Stepwise changes to an antibody Fv directed at a Pyrodictium delaneyi protein

A tryptophan on a helix marked the binding site on the target, a UPF0033 domain-containing protein from Pyrodictium delaneyi. Beside it ran a strand rich in charged residues. All structures and binding outcomes described here were predicted by a model, not measured.

Target sequence: MAQQGEVVDLRGKICPEPYVRAMKLLEQAPKGSVLRIVMDSWRRVIMLVSAVKALGMKVDVAKHDEKSFLITIEKSVEEKKEKS

Starting Fv: VH: QVQLTESGPGLVAPSQSLSITCTVSGFSLTDDPVHWVRQPPGKGLEWLVVIYDEDVGLYNSALKSRLSISKDNSKSQVFLKMNSLQTDDTAMYYCARDDTFDYWGQGTTLTVSS VL: DIELTQSPATLSVTPGDSVSLSCRASQSIKNFLHWYQQKSHESPRLLIKYANRLMSGIPSRFSGSGSGTDFTLSINSVETEDFGMYFCQQDYRLKTTFGGGTKLEIK

Co-folded model of the target and the binder:
């Protein structure tokens, strides 16, 4: 019931650090966990969303506050494939 | 003092392109995003596009193929372009600051008519 | 896309009445709901941001409440300058949307 993972605040960081840090956090995250990242650059948000989608993971973007975005990534991309 | 002022052509023929400018003062375009919103006569508000820092826009899906947004930070200007105008694009066009639209321009009227 | 449904579409009142205007979101937008007033021939004006934060310079007879999907703008003792259109707007999801508006008119 309690959400997995805490919010990782990557605001105020200048290129390329926020994107690289986010991807490293995603790599290290346990399978099935939820990663929540706050960013304040729309360009970096677009980069991250594109990368996450390319990895086949679910991603959601919402506003965090007046100047920033919350990116929620579900690290669980395995599709059930059953052999009959 | 935060101020936004729209300027545009007023009257445009169908199938032509719109180019309107939002000139801002009292804040930097690197600090706050600017949105475009339109309002057809007697109707509600329709959000069109926002531009954030680094010249990256987010567009209304229904209009994305016809819209483009850009800005010049040094001139404090935001530019909206819309192609393939039709009569139902007739509206008041506003620019507004921030995602909460805390300041609005006075608007510029676009009439699309032959 | 998140739909915002405002009700009623029109509210006819006498100055001095107290009123409530509703905005309902098609999915949770937490507190990322903002209220605007638009008087005839004027630009919209931000009244309340984040559901319940009254903007500087807006009379205290205006207040906002709600979270999630159901939001209310309240006007305690309507004055003649309050007549006009009222819009809600959400910015929780990437593509912001407006409600259809409520017209507050004199009875």
């Amino acid at each position: 019931m309690a959400q997995q993972g805490e919010v990782v605040d990557l605001r105020g960081k200048i290129c390329p650090e926020p994107y690289v840090r986010a991807m490293k956090l995603l790599e290290q995250a346990p399978k099935g966990s939820v990663l929540r990242i706050v960013m304040d650059s729309w360009r970096r948000v677009i980069m991250l969303v594109s990368a996450v989608k390319a990895l086949g993971m679910k991603v959601d973007v919402a506003k965090h506050d007046e100047k920033s975005f919350l990116i929620t990534i579900e690290k669980s991309v395995e599709e059930k494939k059953e052999k009959s | 003092q935060v101020q936004l002022t729209e300027s545009g052509p007023g009257l445009v023929a169908p199938s032509q392109s719109l180019s309107i400018t939002c000139t801002v003062s009292g804040f930097s375009l690197t600090d706050d995003p600017v949105h475009w919103v339109r309002q057809p006569p007697g109707k509600g508000l329709e959000w069109l596009v926002v531009i954030y820092d680094e010249d990256v826009g987010l567009y209304n899906s229904a209009l994305k193929s016809r819209l483009s947004i850009s800005k010049d930070n040094s001139k404090s200007q935001v530019f909206l372009k819309m192609n393939s105008l039709q009569t139902d694009d007739t509206a008041m066009y506003y620019c507004a600051r921030d995602d909460t639209f805390d300041y609005w321009g006075q608007g510029t009227t676009l009439t699309v008519s032959s | 896309d998140i739909e915002l449904t405002q009700s009623p579409a029109t509210l006819s009142v006498t100055p001095g009445d107290s009123v409530s205007l509703s905005c309902r979101a098609s999915q949770s937008i937490k507190n990322f709901l903002h209220w605007y007033q638009q008087k005839s021939h004027e630009s919209p004006r931000l009244l309340i941001k984040y559901a319940n934060r009254l903007m500087s310079g807006i009379p205290s007879r205006f207040s906002g409440s709600g979270s999630g999907t159901d939001f209310t703008l309240s006007i305690n003792s309507v004055e003649t300058e309050d007549f006009g259109m009222y819009f809600c707007q959400q910015d929780y999801r990437l593509k912001t949307t407006f409600g259809g508006g409520t017209k507050l008119e004199i009875k």

Binder residues are labelled HC (heavy chain) or LC (light chain), and unlabelled residues belong to the target. Numbering is sequential along each chain and follows no antibody scheme. Each step was made on the best design so far, called the reference, and compared with it.

In step 1, our model estimated that HC Y52F/E54F/D99E boosted binding. HC Phe52 stayed against Trp42 and exchanged Phe69 for Ile46. HC Phe54 lay against Arg43, which the glutamate had only grazed. HC Glu99 kept the salt bridge to Lys63 and added a hydrogen bond to Trp42, probably through its longer reach. The three changes, never tested separately, were carried forward.

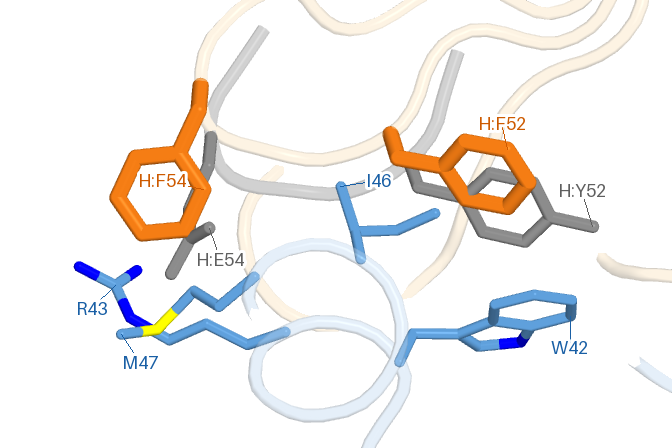
HC Y52F/E54F near Trp42, Arg43 and Ile46, with the old binder laid onto the new pose, old side chains in gray, new ones in orange and target residues in blue. Throughout, dashed lines are the polar contacts of just the one model drawn; a bond that most other predictions lack is treated as absent in the text.

Step 2 assessed LC K30R/R93K, whose predicted binding was stronger than that of the reference. LC Lys30 had lacked a stable partner, whereas LC Arg30 hydrogen-bonded to the backbone of Lys63 and His64, a role suited to its several donors. LC Lys93 preserved the Asp60 salt bridge and Ala62 packing. Both changes were retained.

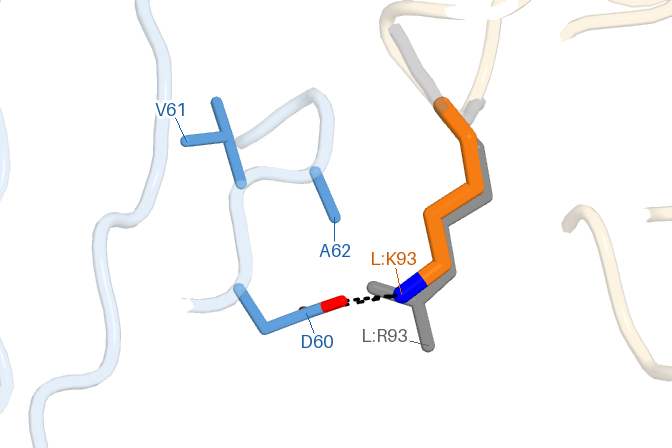
LC R93K beside Asp60, Val61 and Ala62.

With LC F32L/Y50H in place in step 3, predicted binding fell sharply. LC Phe32 had rested on Lys63 and Asp65, and LC Tyr50 on Glu66. The variant could not be placed reliably on the target, so its contacts could not be interpreted, and it was discarded.

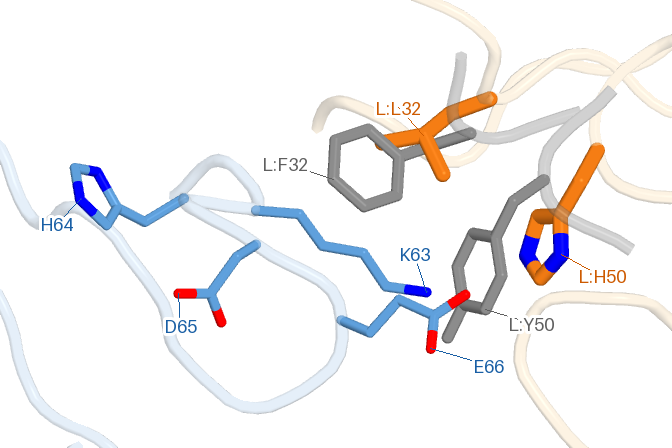
LC F32L/Y50H beside Lys63, Asp65 and Glu66.

In step 4, the model estimated that HC V56W with LC Y50T left binding about the same. HC Trp56 touched Ile46 as the valine had. LC Thr50 gave up the Glu66 contact, while LC Asp91 gained a salt bridge to Lys63. Gains and losses may have cancelled, and the reference stood.

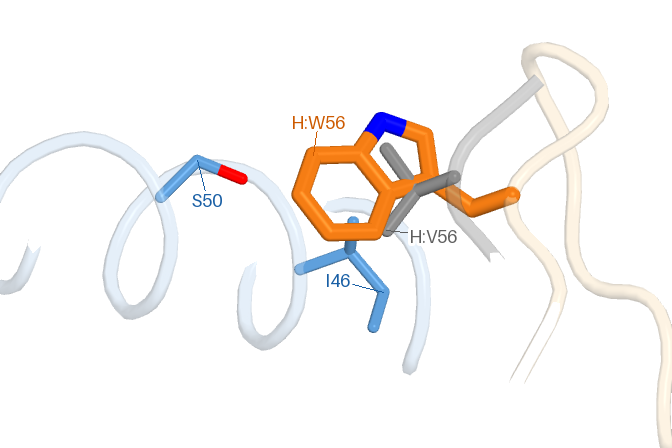
HC V56W near Ile46 and Ser50.

Step 5 examined HC F54N/E99Y with LC Y92N, whose computed binding was far weaker than that of the reference. HC Asn54 lost the ring's packing on Arg43 and Met47, and neutral HC Tyr99 lost both the Trp42 contact and the Lys63 salt bridge. LC Asn92 kept its main-chain hydrogen bond to Lys63 but no longer covered Ala62. None was kept.

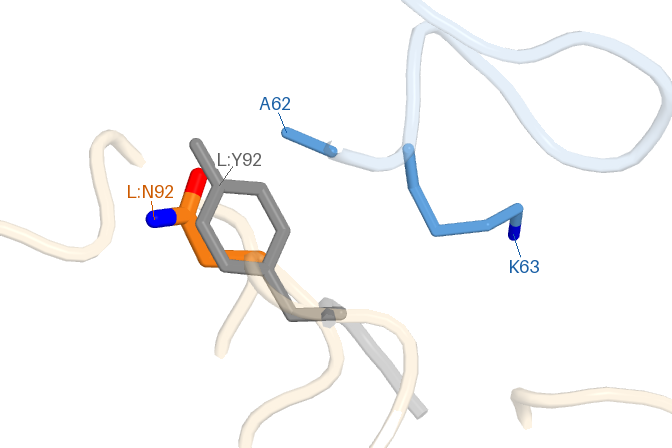
LC Y92N beside Ala62 and Lys63.

With HC F52Y and LC F32Y introduced in step 6, modelled binding fell. Both rings kept their packing, and hydrogen bonds formed from HC Tyr52 to Trp42 and from LC Tyr32 to the Asp65 backbone. Lys63 switched its salt bridge from HC Glu99 to LC Asp91. The new bonds may not have repaid the cost of desolvating two hydroxyls, and the phenylalanines stayed.

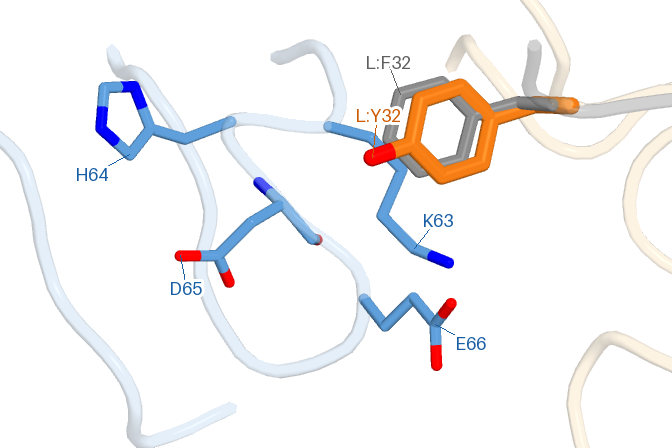
LC F32Y near Lys63, His64 and Asp65.

In step 7, the model estimated that HC D98Y with LC Y92N diminished binding. HC Tyr98 settled against Trp42, which the aspartate had scarcely reached, but LC Asn92 again lost Ala62. The binder shifted, picking up Val49 and Ser50 while HC Phe54 left Arg43. The pair was dropped.

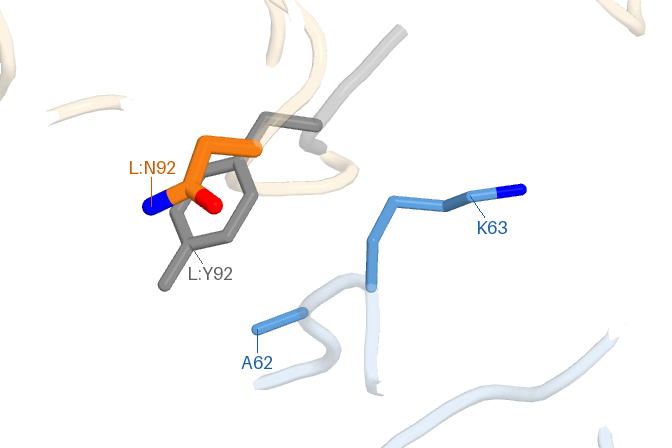
LC Y92N with Ala62 and Lys63.

Step 8 assessed HC P33L with LC L94M, and predicted binding exceeded that of the reference. HC Leu33 met Trp42 as the proline had, while flexible LC Met94 kept Val61 and traded Trp42 for Ile46. HC Asp53 came against Trp42, and HC Phe54 lost its Arg43 packing. A better nonpolar fit around the helix was a plausible explanation. Both changes entered the reference.

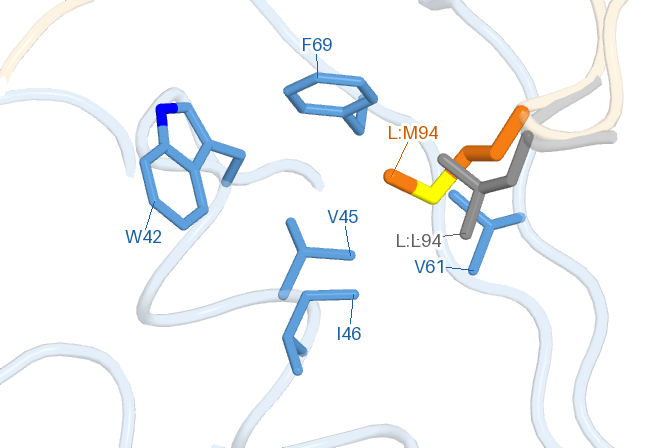
LC L94M among Trp42, Ile46, Val61 and Phe69.

With HC L33Q/E99D/T100V in place in step 9, computed binding declined. HC Gln33 still touched Trp42, and HC Asp99 hydrogen-bonded to it, where the glutamate had by now only brushed Lys63 and Phe69. HC Val100, like the threonine, had no lasting contact. However, HC Thr30 lost its backbone hydrogen bond to Arg43 and HC Asp53 left Trp42, which may have outweighed the gains. The reference was kept.

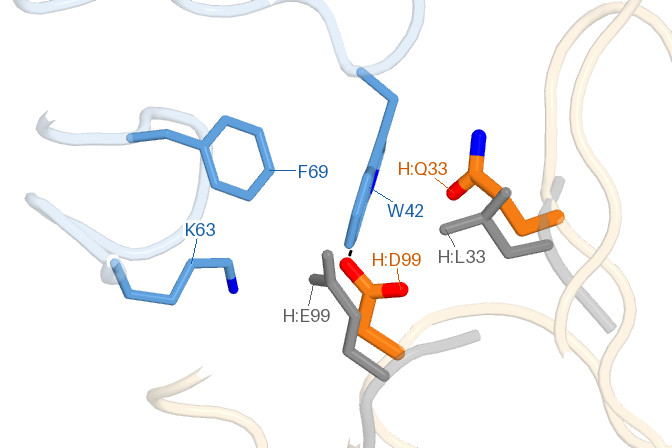
HC L33Q/E99D near Trp42, Lys63 and Phe69.

In step 10, the model estimated that LC F32L/Y50D/K93R greatly diminished binding. The original residues had engaged the stretch from Asp60 to Glu66, and no dependable pose emerged for the variant, which was set aside. Losing two rings and placing an acid near Glu66 could both have contributed.

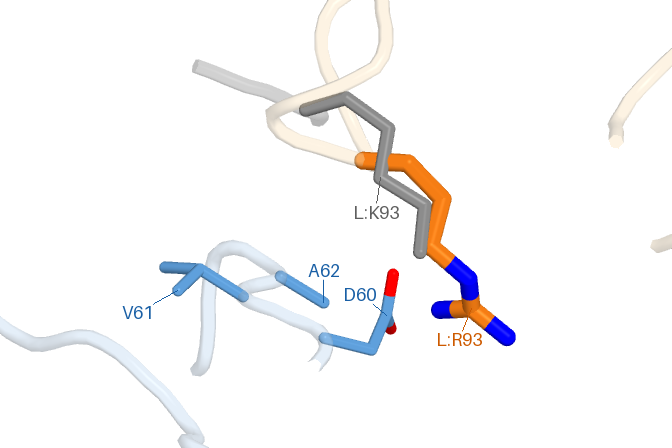
LC K93R beside Asp60, Val61 and Ala62.

Step 11 examined LC F32W/Y50F, whose predicted binding was weaker than that of the reference. LC Trp32 added Glu66 to the existing Lys63 and Asp65 contacts, LC Phe50 stayed on Glu66, and LC Asp91 gained bonds to Lys63. These contacts did not explain the decline. Neither change was adopted.

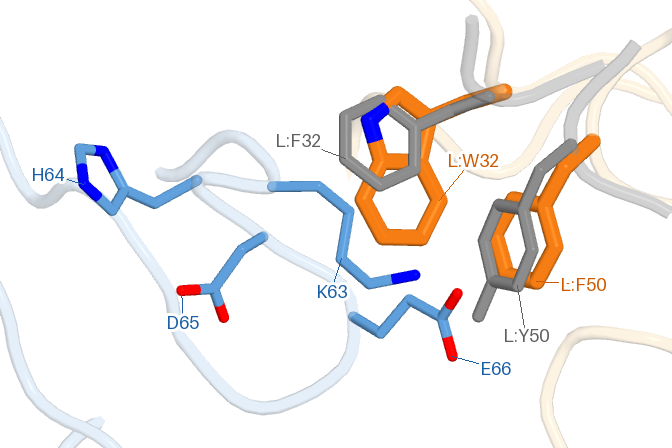
LC F32W/Y50F near Lys63, Asp65 and Glu66.

With LC M55E/M94F in place in step 12, modelled binding stayed about level. Neither side chain at LC position 55 engaged the target steadily. LC Phe94 kept Val61 and replaced Ile46 with Trp42 and Phe69, suggesting that this patch accepted more than one hydrophobic shape. The reference was unchanged.

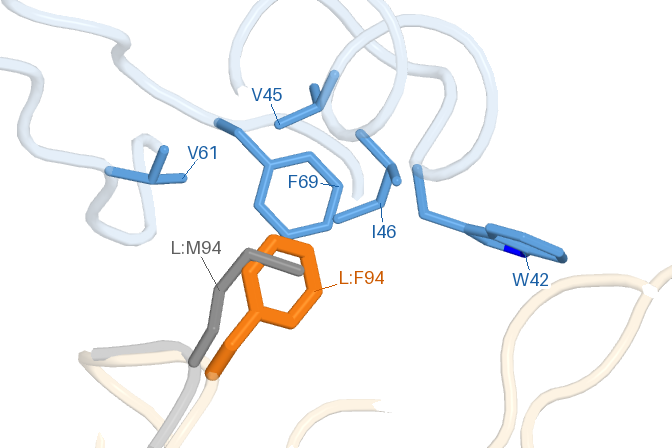
LC M94F among Trp42, Ile46, Val61 and Phe69.

In step 13, the model estimated that HC F52Y with LC D91G/Y92S sharply reduced binding. HC Tyr52 kept Trp42 and Ile46, and LC position 91 remained marginal to Lys63. Small LC Ser92 held the main-chain bond but lost Ala62, as did LC Lys93. The pose moved, separating HC Thr30 from Arg43 and HC Asp53 from Trp42. The variant was discarded.

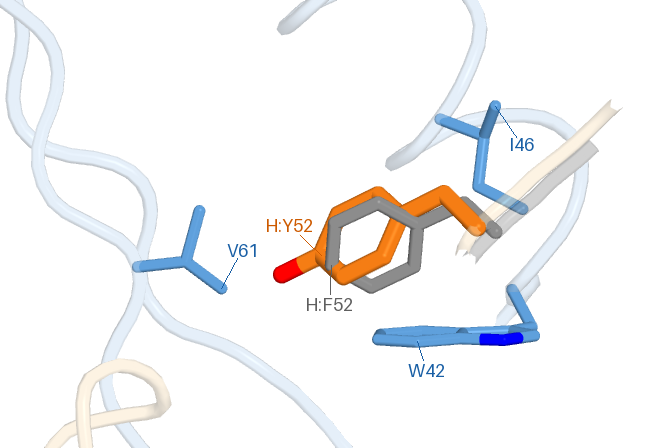
HC F52Y near Trp42, Ile46 and Val61, with the old binder laid onto the new pose.

Step 14 assessed LC R30G/Y92H, whose computed binding was below that of the reference. Lacking a side chain, LC Gly30 forfeited the hydrogen bonds to the Lys63 and His64 backbone. LC His92 kept its main-chain bond but lost Ala62, and LC Met94 left Ile46. A looser hold on the strand was a likely cause, and the reference stood.

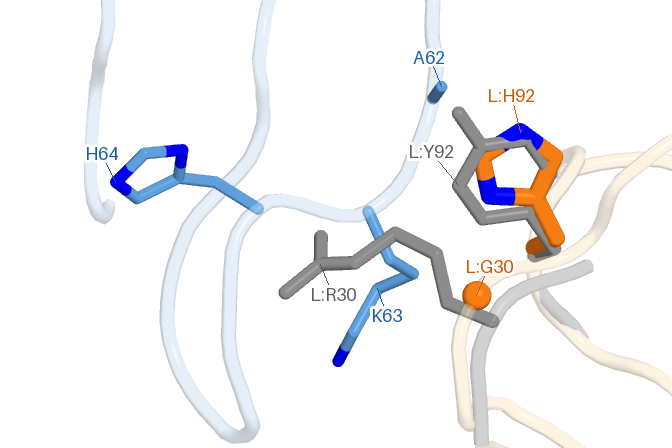
LC R30G/Y92H beside Ala62, Lys63 and His64.

With HC L33E and LC Y50G/M94L introduced in step 15, predicted binding fell. HC Glu33 remained on Trp42, perhaps at the cost of partly burying a charge, while HC Asp53 lost that contact. LC Gly50 no longer reached Glu66, and LC Leu94 exchanged Ile46 for Trp42 and Phe69. None was carried forward.

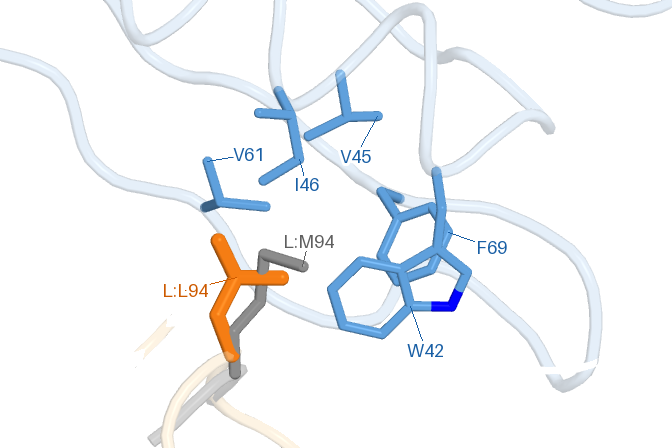
LC M94L among Trp42, Ile46, Val61 and Phe69.

In step 16, the model estimated that LC Y50K/Y92L greatly weakened binding. Despite its complementary charge, LC Lys50 only skimmed Glu66, where the tyrosine had packed. LC Leu92 kept the main-chain bond but lost Ala62. The binder shifted toward Val49 and Ser50, breaking the salt bridge from HC Asp53 to Arg43. Both tyrosines were retained.

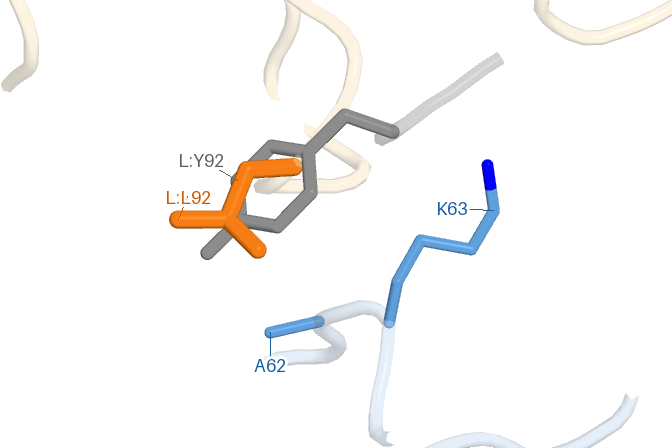
LC Y92L beside Ala62 and Lys63.

Step 17 examined HC D53E with LC K93R, whose predicted binding was weaker than that of the reference. HC Asp53 had lain against Trp42 and paired with Arg43, whereas the longer glutamate hardly met either. LC Arg93 kept Asp60 and Ala62 and added a hydrogen bond to the Val61 backbone, apparently without compensating. The pair was dropped.

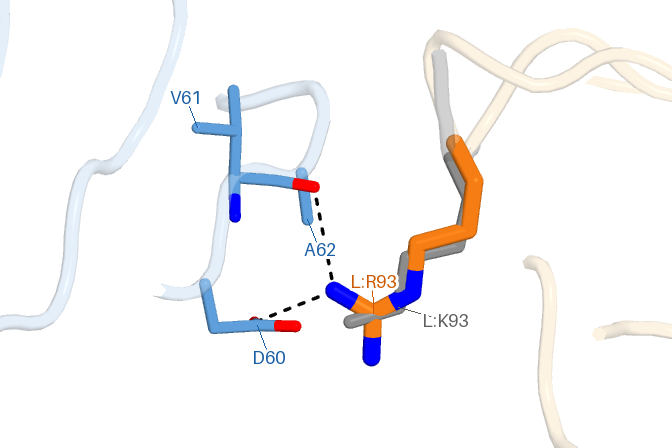
LC K93R near Asp60, Val61 and Ala62.

The best design overall came from step 8 and carried HC P33L/Y52F/E54F/D99E and LC K30R/R93K/L94M. It was predicted to bind far better than the starting Fv, with a confidently modelled interface.

Final Fv: VH: QVQLTESGPGLVAPSQSLSITCTVSGFSLTDDLVHWVRQPPGKGLEWLVVIFDFDVGLYNSALKSRLSISKDNSKSQVFLKMNSLQTDDTAMYYCARDETFDYWGQGTTLTVSS VL: DIELTQSPATLSVTPGDSVSLSCRASQSIRNFLHWYQQKSHESPRLLIKYANRLMSGIPSRFSGSGSGTDFTLSINSVETEDFGMYFCQQDYKMKTTFGGGTKLEIK

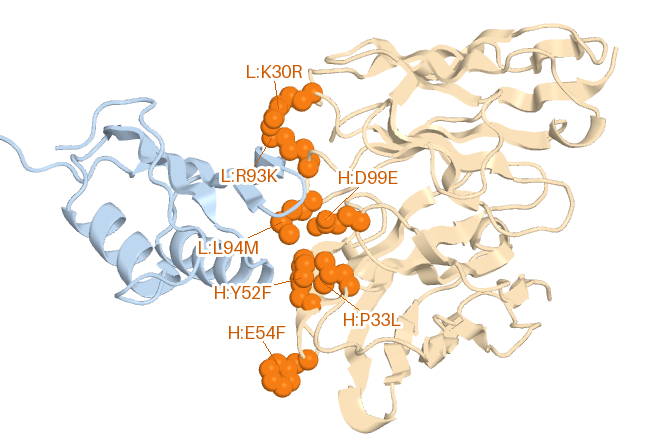
The whole final complex, with the target in pale blue, the binder in pale orange and side chains that differ from the start as orange spheres.

On the helix, the predictions favored nonpolar side chains: HC Leu33 on Trp42, HC Phe52 on Trp42 and Ile46, and LC Met94 between Ile46 and Val61, where phenylalanine also seemed tolerated. Arg43 was held by the short acid HC Asp53 and a backbone hydrogen bond from HC Thr30. Along the strand, they favored LC Arg30 for the Lys63 and His64 backbone, LC Phe32 over Lys63 and Asp65, LC Tyr92 over Ala62, and LC Lys93 opposite Asp60. LC Tyr50 and LC Arg53 met Glu66.

Because changes always came in groups, the preferences at single positions remained inferences. Predicted binding fell in every variant that replaced LC Phe32 or LC Tyr92, put a polar residue at HC position 33, lengthened HC Asp53 or removed LC Arg30. Added hydrogen bonds and salt bridges often brought no benefit, and the predictions favored keeping close packing on both the helix and the strand.